# Antibody Fv mutations against a bacterial transporter

Target, a bacterial transporter or one domain of it: MKISARNQLSGTVSSIRRGEAIANVEVDVAGQRLVASITVEAVDDLGLTEGGEVTAVIKASDVMLATSG

Starting Fv, with heavy (H:) and light (L:) chains each numbered sequentially: VH: EVKLLESGPGLVQPSQTLSLTCTVSGFSLTDNVVSWVRQPPGKGLEWIAAITRSGNTQYNSALKSRLSINRDTSKSQVFLKMNSLQTEDTAIYFCTRNEKGSSPFYWGPGTMVTVSS VL: DIQMTQSPPSLSASLGDKVTITCQASQDIYGTVAWYQQKPGKAPRQLIRYASKLQLGTPSRFSGSGSGRDFSFSISNVASEDIASYYCLQHNNRYTFGAGTKLEIK

The two are predicted to dock like this:
Amino acid sequence: MKISARNQLSGTVSSIRRGEAIANVEVDVAGQRLVASITVEAVDDLGLTEGGEVTAVIKASDVMLATSG
Amino acid sequence: EVKLLESGPGLVQPSQTLSLTCTVSGFSLTDNVVSWVRQPPGKGLEWIAAITRSGNTQYNSALKSRLSINRDTSKSQVFLKMNSLQTEDTAIYFCTRNEKGSSPFYWGPGTMVTVSS
Amino acid sequence: DIQMTQSPPSLSASLGDKVTITCQASQDIYGTVAWYQQKPGKAPRQLIRYASKLQLGTPSRFSGSGSGRDFSFSISNVASEDIASYYCLQHNNRYTFGAGTKLEIK
Repeated sequence: MKISARNQLSGTVSSIRRGEAIANVEVDVAGQRLVASITVEAVDDLGLTEGGEVTAVIKASDVMLATSG
Repeated sequence: EVKLLESGPGLVQPSQTLSLTCTVSGFSLTDNVVSWVRQPPGKGLEWIAAITRSGNTQYNSALKSRLSINRDTSKSQVFLKMNSLQTEDTAIYFCTRNEKGSSPFYWGPGTMVTVSS
Repeated sequence: DIQMTQSPPSLSASLGDKVTITCQASQDIYGTVAWYQQKPGKAPRQLIRYASKLQLGTPSRFSGSGSGRDFSFSISNVASEDIASYYCLQHNNRYTFGAGTKLEIK
């Protein structure tokens, strides 16, 4: 499968917190914490496990930038 | 109405392969997670395998090398195979479907499997 | 895999008592615990989902609590129909049942 998203970040799943419908998946990307909120079904369908490798895919238009001050 | 019904051979010999079928009705296998859970006589429940909505498979790590779970969505059937049976595999085998909270909620009545020479 | 240590393995109660069963997970499972009742010769029935939420039809004398690694299940005002075995289940990563607790009435 090929996708057009410009931000594809390789990382490791550091934790999975399952709710009833939504799971919060923490991903470590080169020492930085990234959080994905996905359905519980998606966790299972993707086979996500703690310690597993994952790619975070982020559409360029969804990236926000901020500066101090 | 959600229903699950297990069927199997009843009696099998050690070293043989167990084949179980779960026939479901009232729901689609592509929209639901189905698991197998077993219970040796007089003992507790042990989850052994699941197949997800997408067909991805999950196994109890202690049993993984001997297990295979598959399905035929057009026939509304889920299959479990277990190789190299031992007497310790004697148990009631239940087929289950998940519900709220992503855990087993609907259960079949179970089918008894006895592994004996 | 995540281990679930359930205790006690059995307990005996008088009608009207309050009883408590515990489960401890080998790692943080947040609130991903369900509790099941199983009467002899029958399939299990889920009483509580996500640690503390009662399933439809579960009497209010049943309750669950806990988070993280430590979970409790209680029956207040124990009745004769509560004679059964009880199991916790973690479902944060795959599935693991506790060893079970057999409840008897004196």

All structures are modeled, and their effects on binding are estimates that no experiment has tested.

## Trial 1: L:Q27R + L:Y50E + L:N92S

If L:Q27R + L:Y50E + L:N92S is introduced, the predicted verdict for binding is impairment. These mutations span all three light-chain CDRs. Neither the variant nor the starting Fv has a reliable placement on the target, so contacts cannot explain the difference. The starting Fv remains the working design.

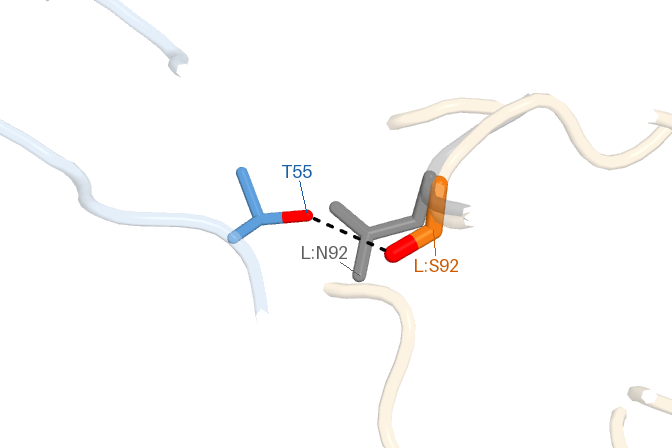
L:N92S near target T55, with the old binder superposed on the new pose (old side chain gray, new orange, target blue). Throughout, dashed lines are the polar contacts of just the one model drawn; the text counts only contacts that most of the models share.

## Trial 2: H:R53F + L:R94K

The binder with H:R53F + L:R94K is predicted to underperform the working design. CDR-H2 trades a positive charge for an aromatic ring, while CDR-L3 keeps its charge. The pose stays uncertain, and both mutations are dropped.

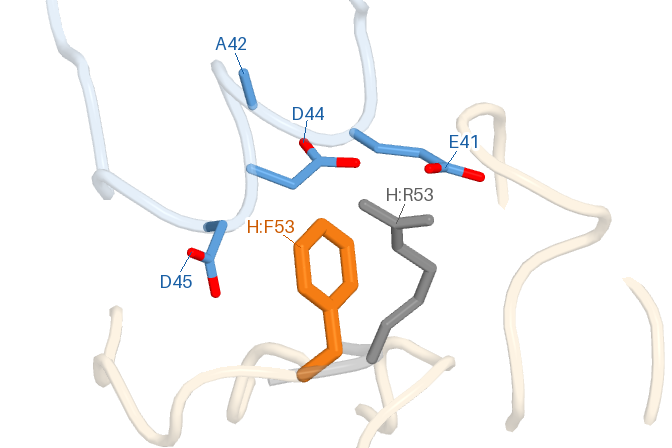
H:R53F with target E41, A42, D44 and D45.

## Trial 3: L:Y50D + L:K53S

Modeling of L:Y50D + L:K53S indicates that it hurts binding. CDR-L2 loses a ring and becomes more negative, but no dependable contacts show why this matters. Neither mutation is kept.

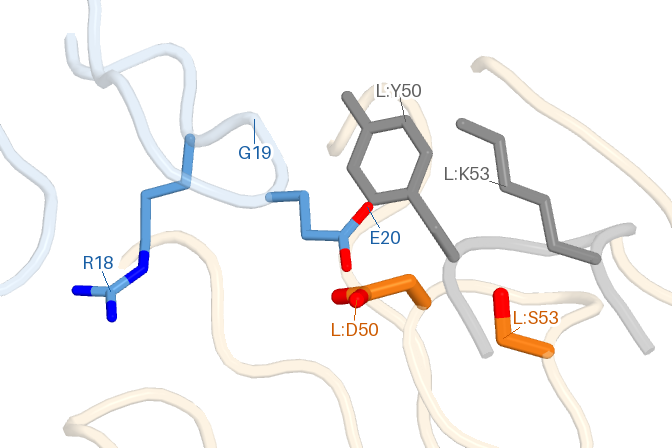
L:Y50D + L:K53S with target R18, G19 and E20.

## Trial 4: H:R53S + H:Q58Y + L:R94K

With H:R53S + H:Q58Y + L:R94K, the expected result is impaired binding. CDR-H2 again loses its arginine, this time while gaining a tyrosine. The placement remains unresolved, and the set is discarded.

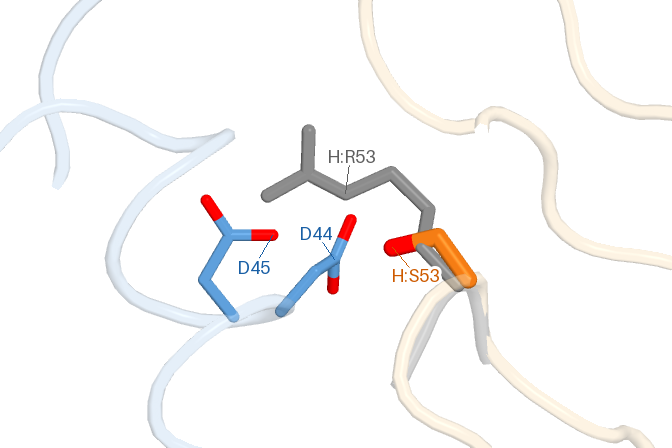
H:R53S near target D44 and D45, with the old binder superposed on the new pose.

## Trial 5: H:T57E + L:Y30G

The H:T57E + L:Y30G binder falls short of the working design in the predictions. CDR-H2 gains an acid and CDR-L1 loses a ring, with no trustworthy pose to interpret. The pair is set aside.

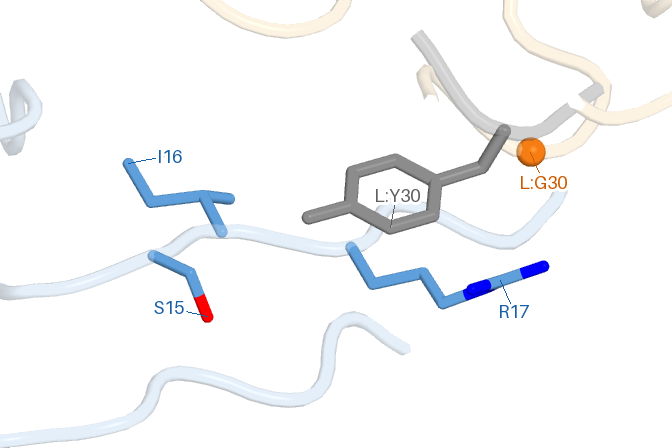
L:Y30G with target S15, I16 and R17.

## Trial 6: H:R53P + H:G101T + L:N92P

When evaluated, H:R53P + H:G101T + L:N92P lowers predicted binding. All three mutations restrict backbone freedom, in CDR-H2, CDR-H3 and CDR-L3, although the uncertain pose cannot establish this as the cause. None is retained.

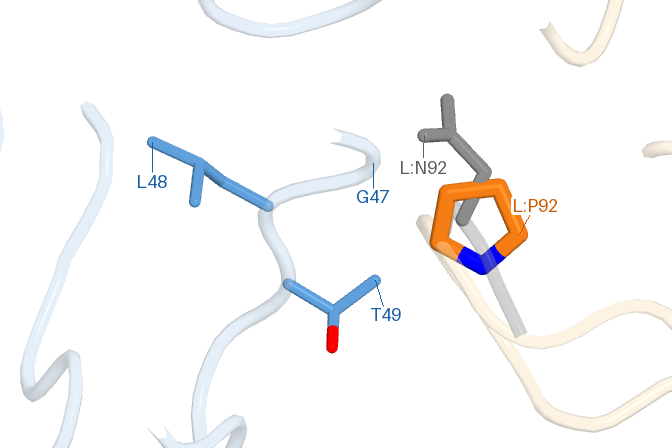
L:N92P near target G47, L48 and T49, with the old binder superposed on the new pose.

## Trial 7: H:S54W + L:H91F

If H:S54W + L:H91F is introduced, essentially no change in binding is predicted. Extra hydrophobic bulk in CDR-H2 and CDR-L3 yields no well-defined interface, and the working design stands.

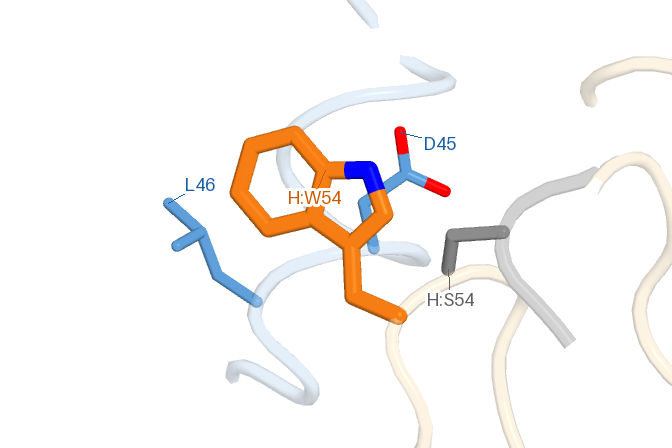
H:S54W with target D45 and L46.

## Trial 8: H:G101K + L:R49D

The binder with H:G101K + L:R49D is expected to trail the working design. CDR-H3 gains a long cationic side chain, and a light-chain framework charge is reversed. Contacts remain too uncertain to interpret, and both mutations are dropped.

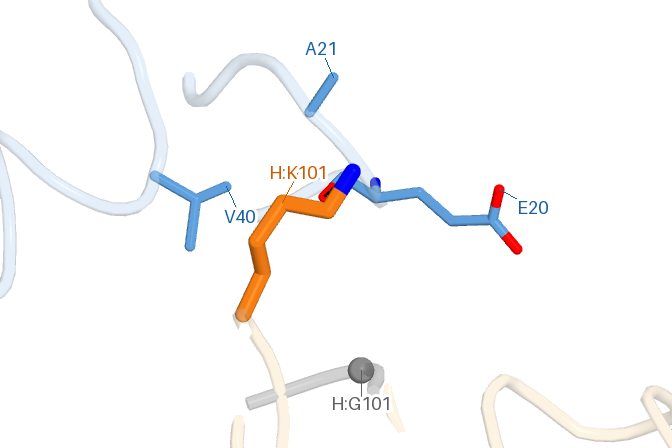
H:G101K near target E20, A21 and V40, with the old binder superposed on the new pose.

## Trial 9: H:T52S + L:N93D

Modeling of H:T52S + L:N93D indicates that it helps binding. A credible pose now emerges. In CDR-L3, L:D93 lies against a target loop, hydrogen-bonding to T49 and the backbone of E50. These bonds plausibly outweigh repulsion from the nearby E50 carboxylate. In CDR-H2, H:S52 only grazes the target's helical D44 and D45. Both mutations enter the working design, with their separate contributions unknown.

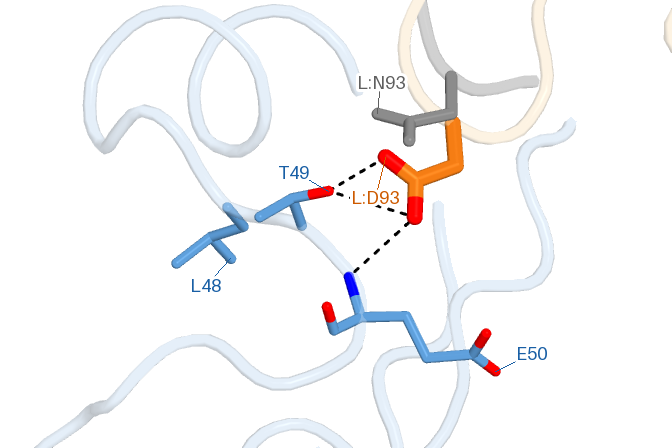
L:N93D with target L48, T49 and E50.

## Trial 10: L:Y30G + L:N92R

With L:Y30G + L:N92R, the predicted verdict is severe impairment. Previously, L:Y30 rested against target R17, and L:N92 hydrogen-bonded to the backbone of target I16 and R18. The variant has no reliable pose. Arginine may fit poorly where a short amide met the strand, particularly beside two target arginines. The pair is rejected.

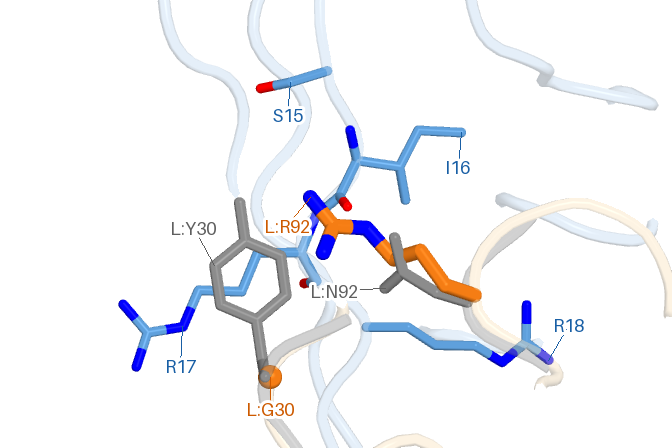
L:Y30G + L:N92R superposed on the earlier design's pose, with target S15, I16, R17 and R18.

## Trial 11: L:Y50N + L:N92R

The binder with L:Y50N + L:N92R is predicted to fall far below the working design. L:Y50 had covered target G19 and E20 and hydrogen-bonded to the G19 backbone. The pose again becomes uncertain. L:N92R is common to both collapses, though losing the tyrosine may also contribute here. Neither mutation is kept.

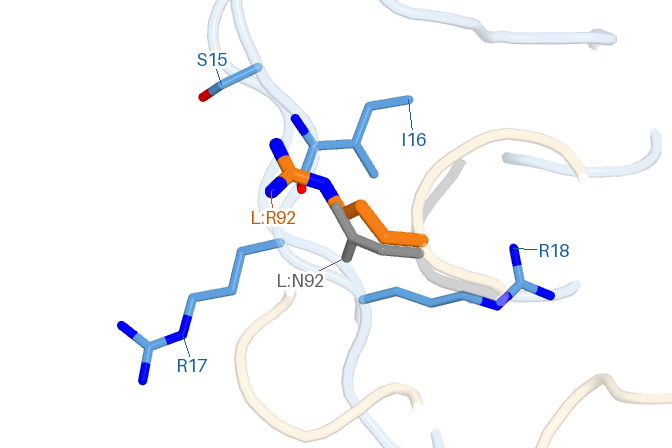
L:N92R superposed on the earlier design's pose, with target S15, I16, R17 and R18.

## Trial 12: H:S54I + H:K100R

When evaluated, H:S54I + H:K100R improves predicted binding. H:I54 stays against target D45 but gives up the serine's hydrogen bond to its backbone. In CDR-H3, H:R100 only brushes target E41, as the lysine did. Packing is also lost between H:R53 and target D45, and between L:Y50 and target G19. The contacts therefore do not explain the gain. Both mutations are carried forward.

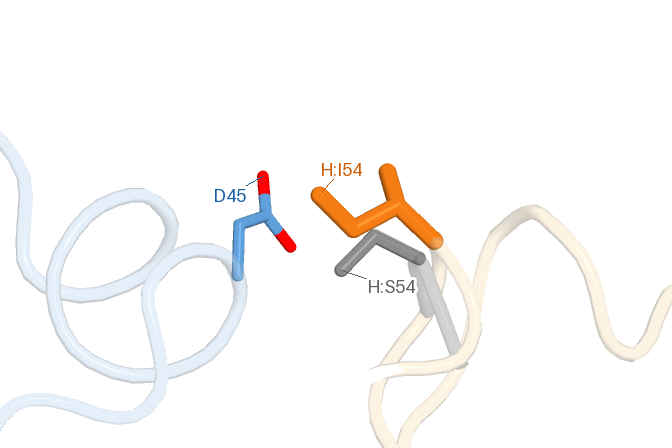
H:S54I with target D45.

## Trial 13: H:V33L + L:T32A

If H:V33L + L:T32A is introduced, binding is expected to improve. In CDR-H1, the longer H:L33 maintains contact with target D44, while in CDR-L1 the smaller L:A32 eases away from target R18. Both packing contacts lost in trial 12 return, and L:Y50 gains a hydrogen bond to the target R18 backbone. The paired size changes may let neighboring residues seat better. Both join the working design.

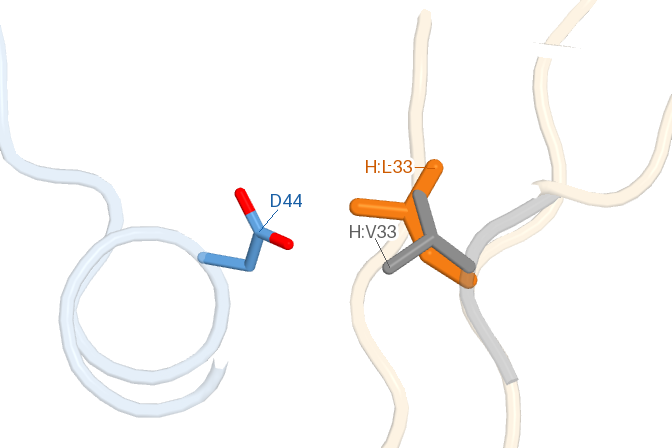
H:V33L with target D44.

## Trial 14: H:S52T + L:D93N

The binder with H:S52T + L:D93N is predicted to underperform the working design by a wide margin. This reverses trial 9. H:T52 makes fuller contact with target D44 and D45, but L:N93 loses the aspartate's hydrogen bonds and merely skims target L48, T49 and E50. L:R94 also loses its hydrogen bond to target T49. Weaker anchoring of this loop is a likely cause, although the mutations are not tested separately. The reversal is discarded.

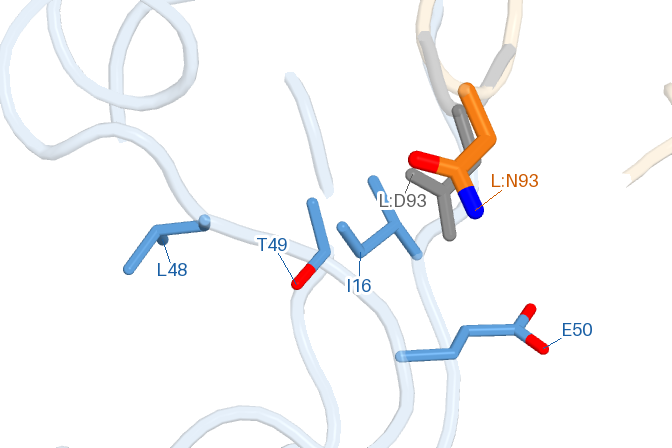
L:D93N with target I16, L48, T49 and E50.

## Trial 15: L:Y30G + L:H91F + L:R94K

Modeling of L:Y30G + L:H91F + L:R94K indicates that it helps binding. L:F91 settles against target R18, which the histidine scarcely reached, and an aromatic face suits arginine's flat, extended side chain. L:G30 gives up most contact with target R17, and L:K94 replaces a hydrogen bond to target T49 with packing.

Elsewhere, H:S52 closes on target D45 and hydrogen-bonds to its backbone, H:N56 meets target L46, and L:K53 loses packing against target E20. All three mutations are kept. Each appeared earlier in a set that brought no gain, so context seems to matter. Tolerance of L:G30 also points toward L:N92R as the liability in trial 10.

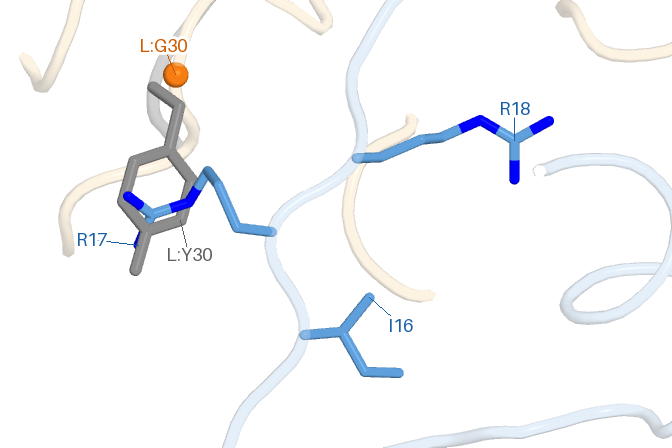
L:Y30G with target I16, R17 and R18.

## Trial 16: H:G101D + L:Y50D

With H:G101D + L:Y50D, the predicted verdict is a large impairment. The H:G101 backbone had hydrogen-bonded to target R18, while L:Y50 bonded to the R18 backbone and covered target G19 and E20. No dependable pose survives. A side chain at H:101 may crowd the site, and L:D50 replaces a ring with negative charge near target E20. Both mutations are rejected.

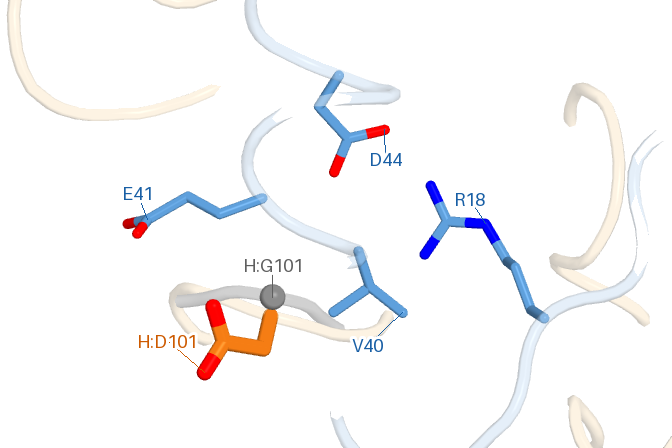
H:G101D with target R18, V40, E41 and D44.

## Final design and the target's preferences

The best design comes from trial 15 and combines the mutations of trials 9, 12, 13 and 15: VH: EVKLLESGPGLVQPSQTLSLTCTVSGFSLTDNLVSWVRQPPGKGLEWIAAISRIGNTQYNSALKSRLSINRDTSKSQVFLKMNSLQTEDTAIYFCTRNERGSSPFYWGPGTMVTVSS VL: DIQMTQSPPSLSASLGDKVTITCQASQDIGGAVAWYQQKPGKAPRQLIRYASKLQLGTPSRFSGSGSGRDFSFSISNVASEDIASYYCLQFNDKYTFGAGTKLEIK

It has a confidently modeled interface and far better predicted binding than the starting Fv.

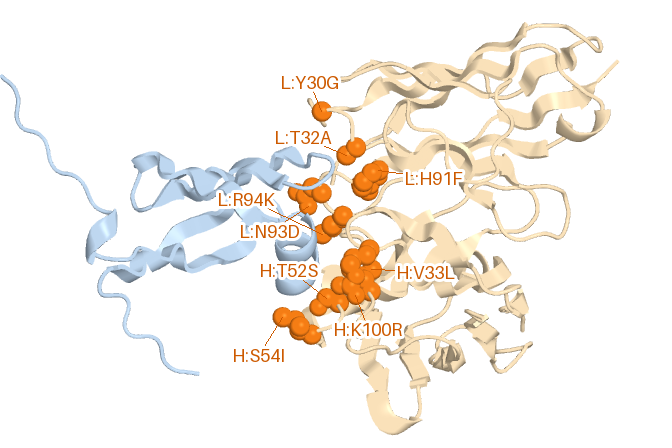
The final complex, with the target pale blue, the binder pale orange and mutated side chains as orange spheres.

Along the target's I16–R18 strand and the following loop, the predictions favor backbone hydrogen bonds from L:N92 and L:Y50, with aromatic L:F91 and small L:A32 against R18. Glycine at H:101 also bonds to target R18. Complementary charges flank this patch: L:D28 forms a salt bridge with target R17, and L:R49 and L:K53 do so with target E20.

On the acidic target helix, the favored arrangement places aliphatic H:L33 and H:I54 against D44 and D45, and cationic H:R100 and H:R53 at E41 and D45, the latter as a salt bridge. Small polar H:S52 and H:N56 bond to the D45 backbone. In the adjoining target loop, H:Q58 bonds to the G47 and L48 backbone, L:D93 anchors T49 and E50, and L:K94 lies against T49.

The predictions disfavor arginine at L:92, reverting H:S52 and L:D93 together, and replacing L:Y50, H:R53 or H:G101. Each was tested only in combination, and H:R53 only before a reliable pose existed, so these cautions are inferences about the individual positions.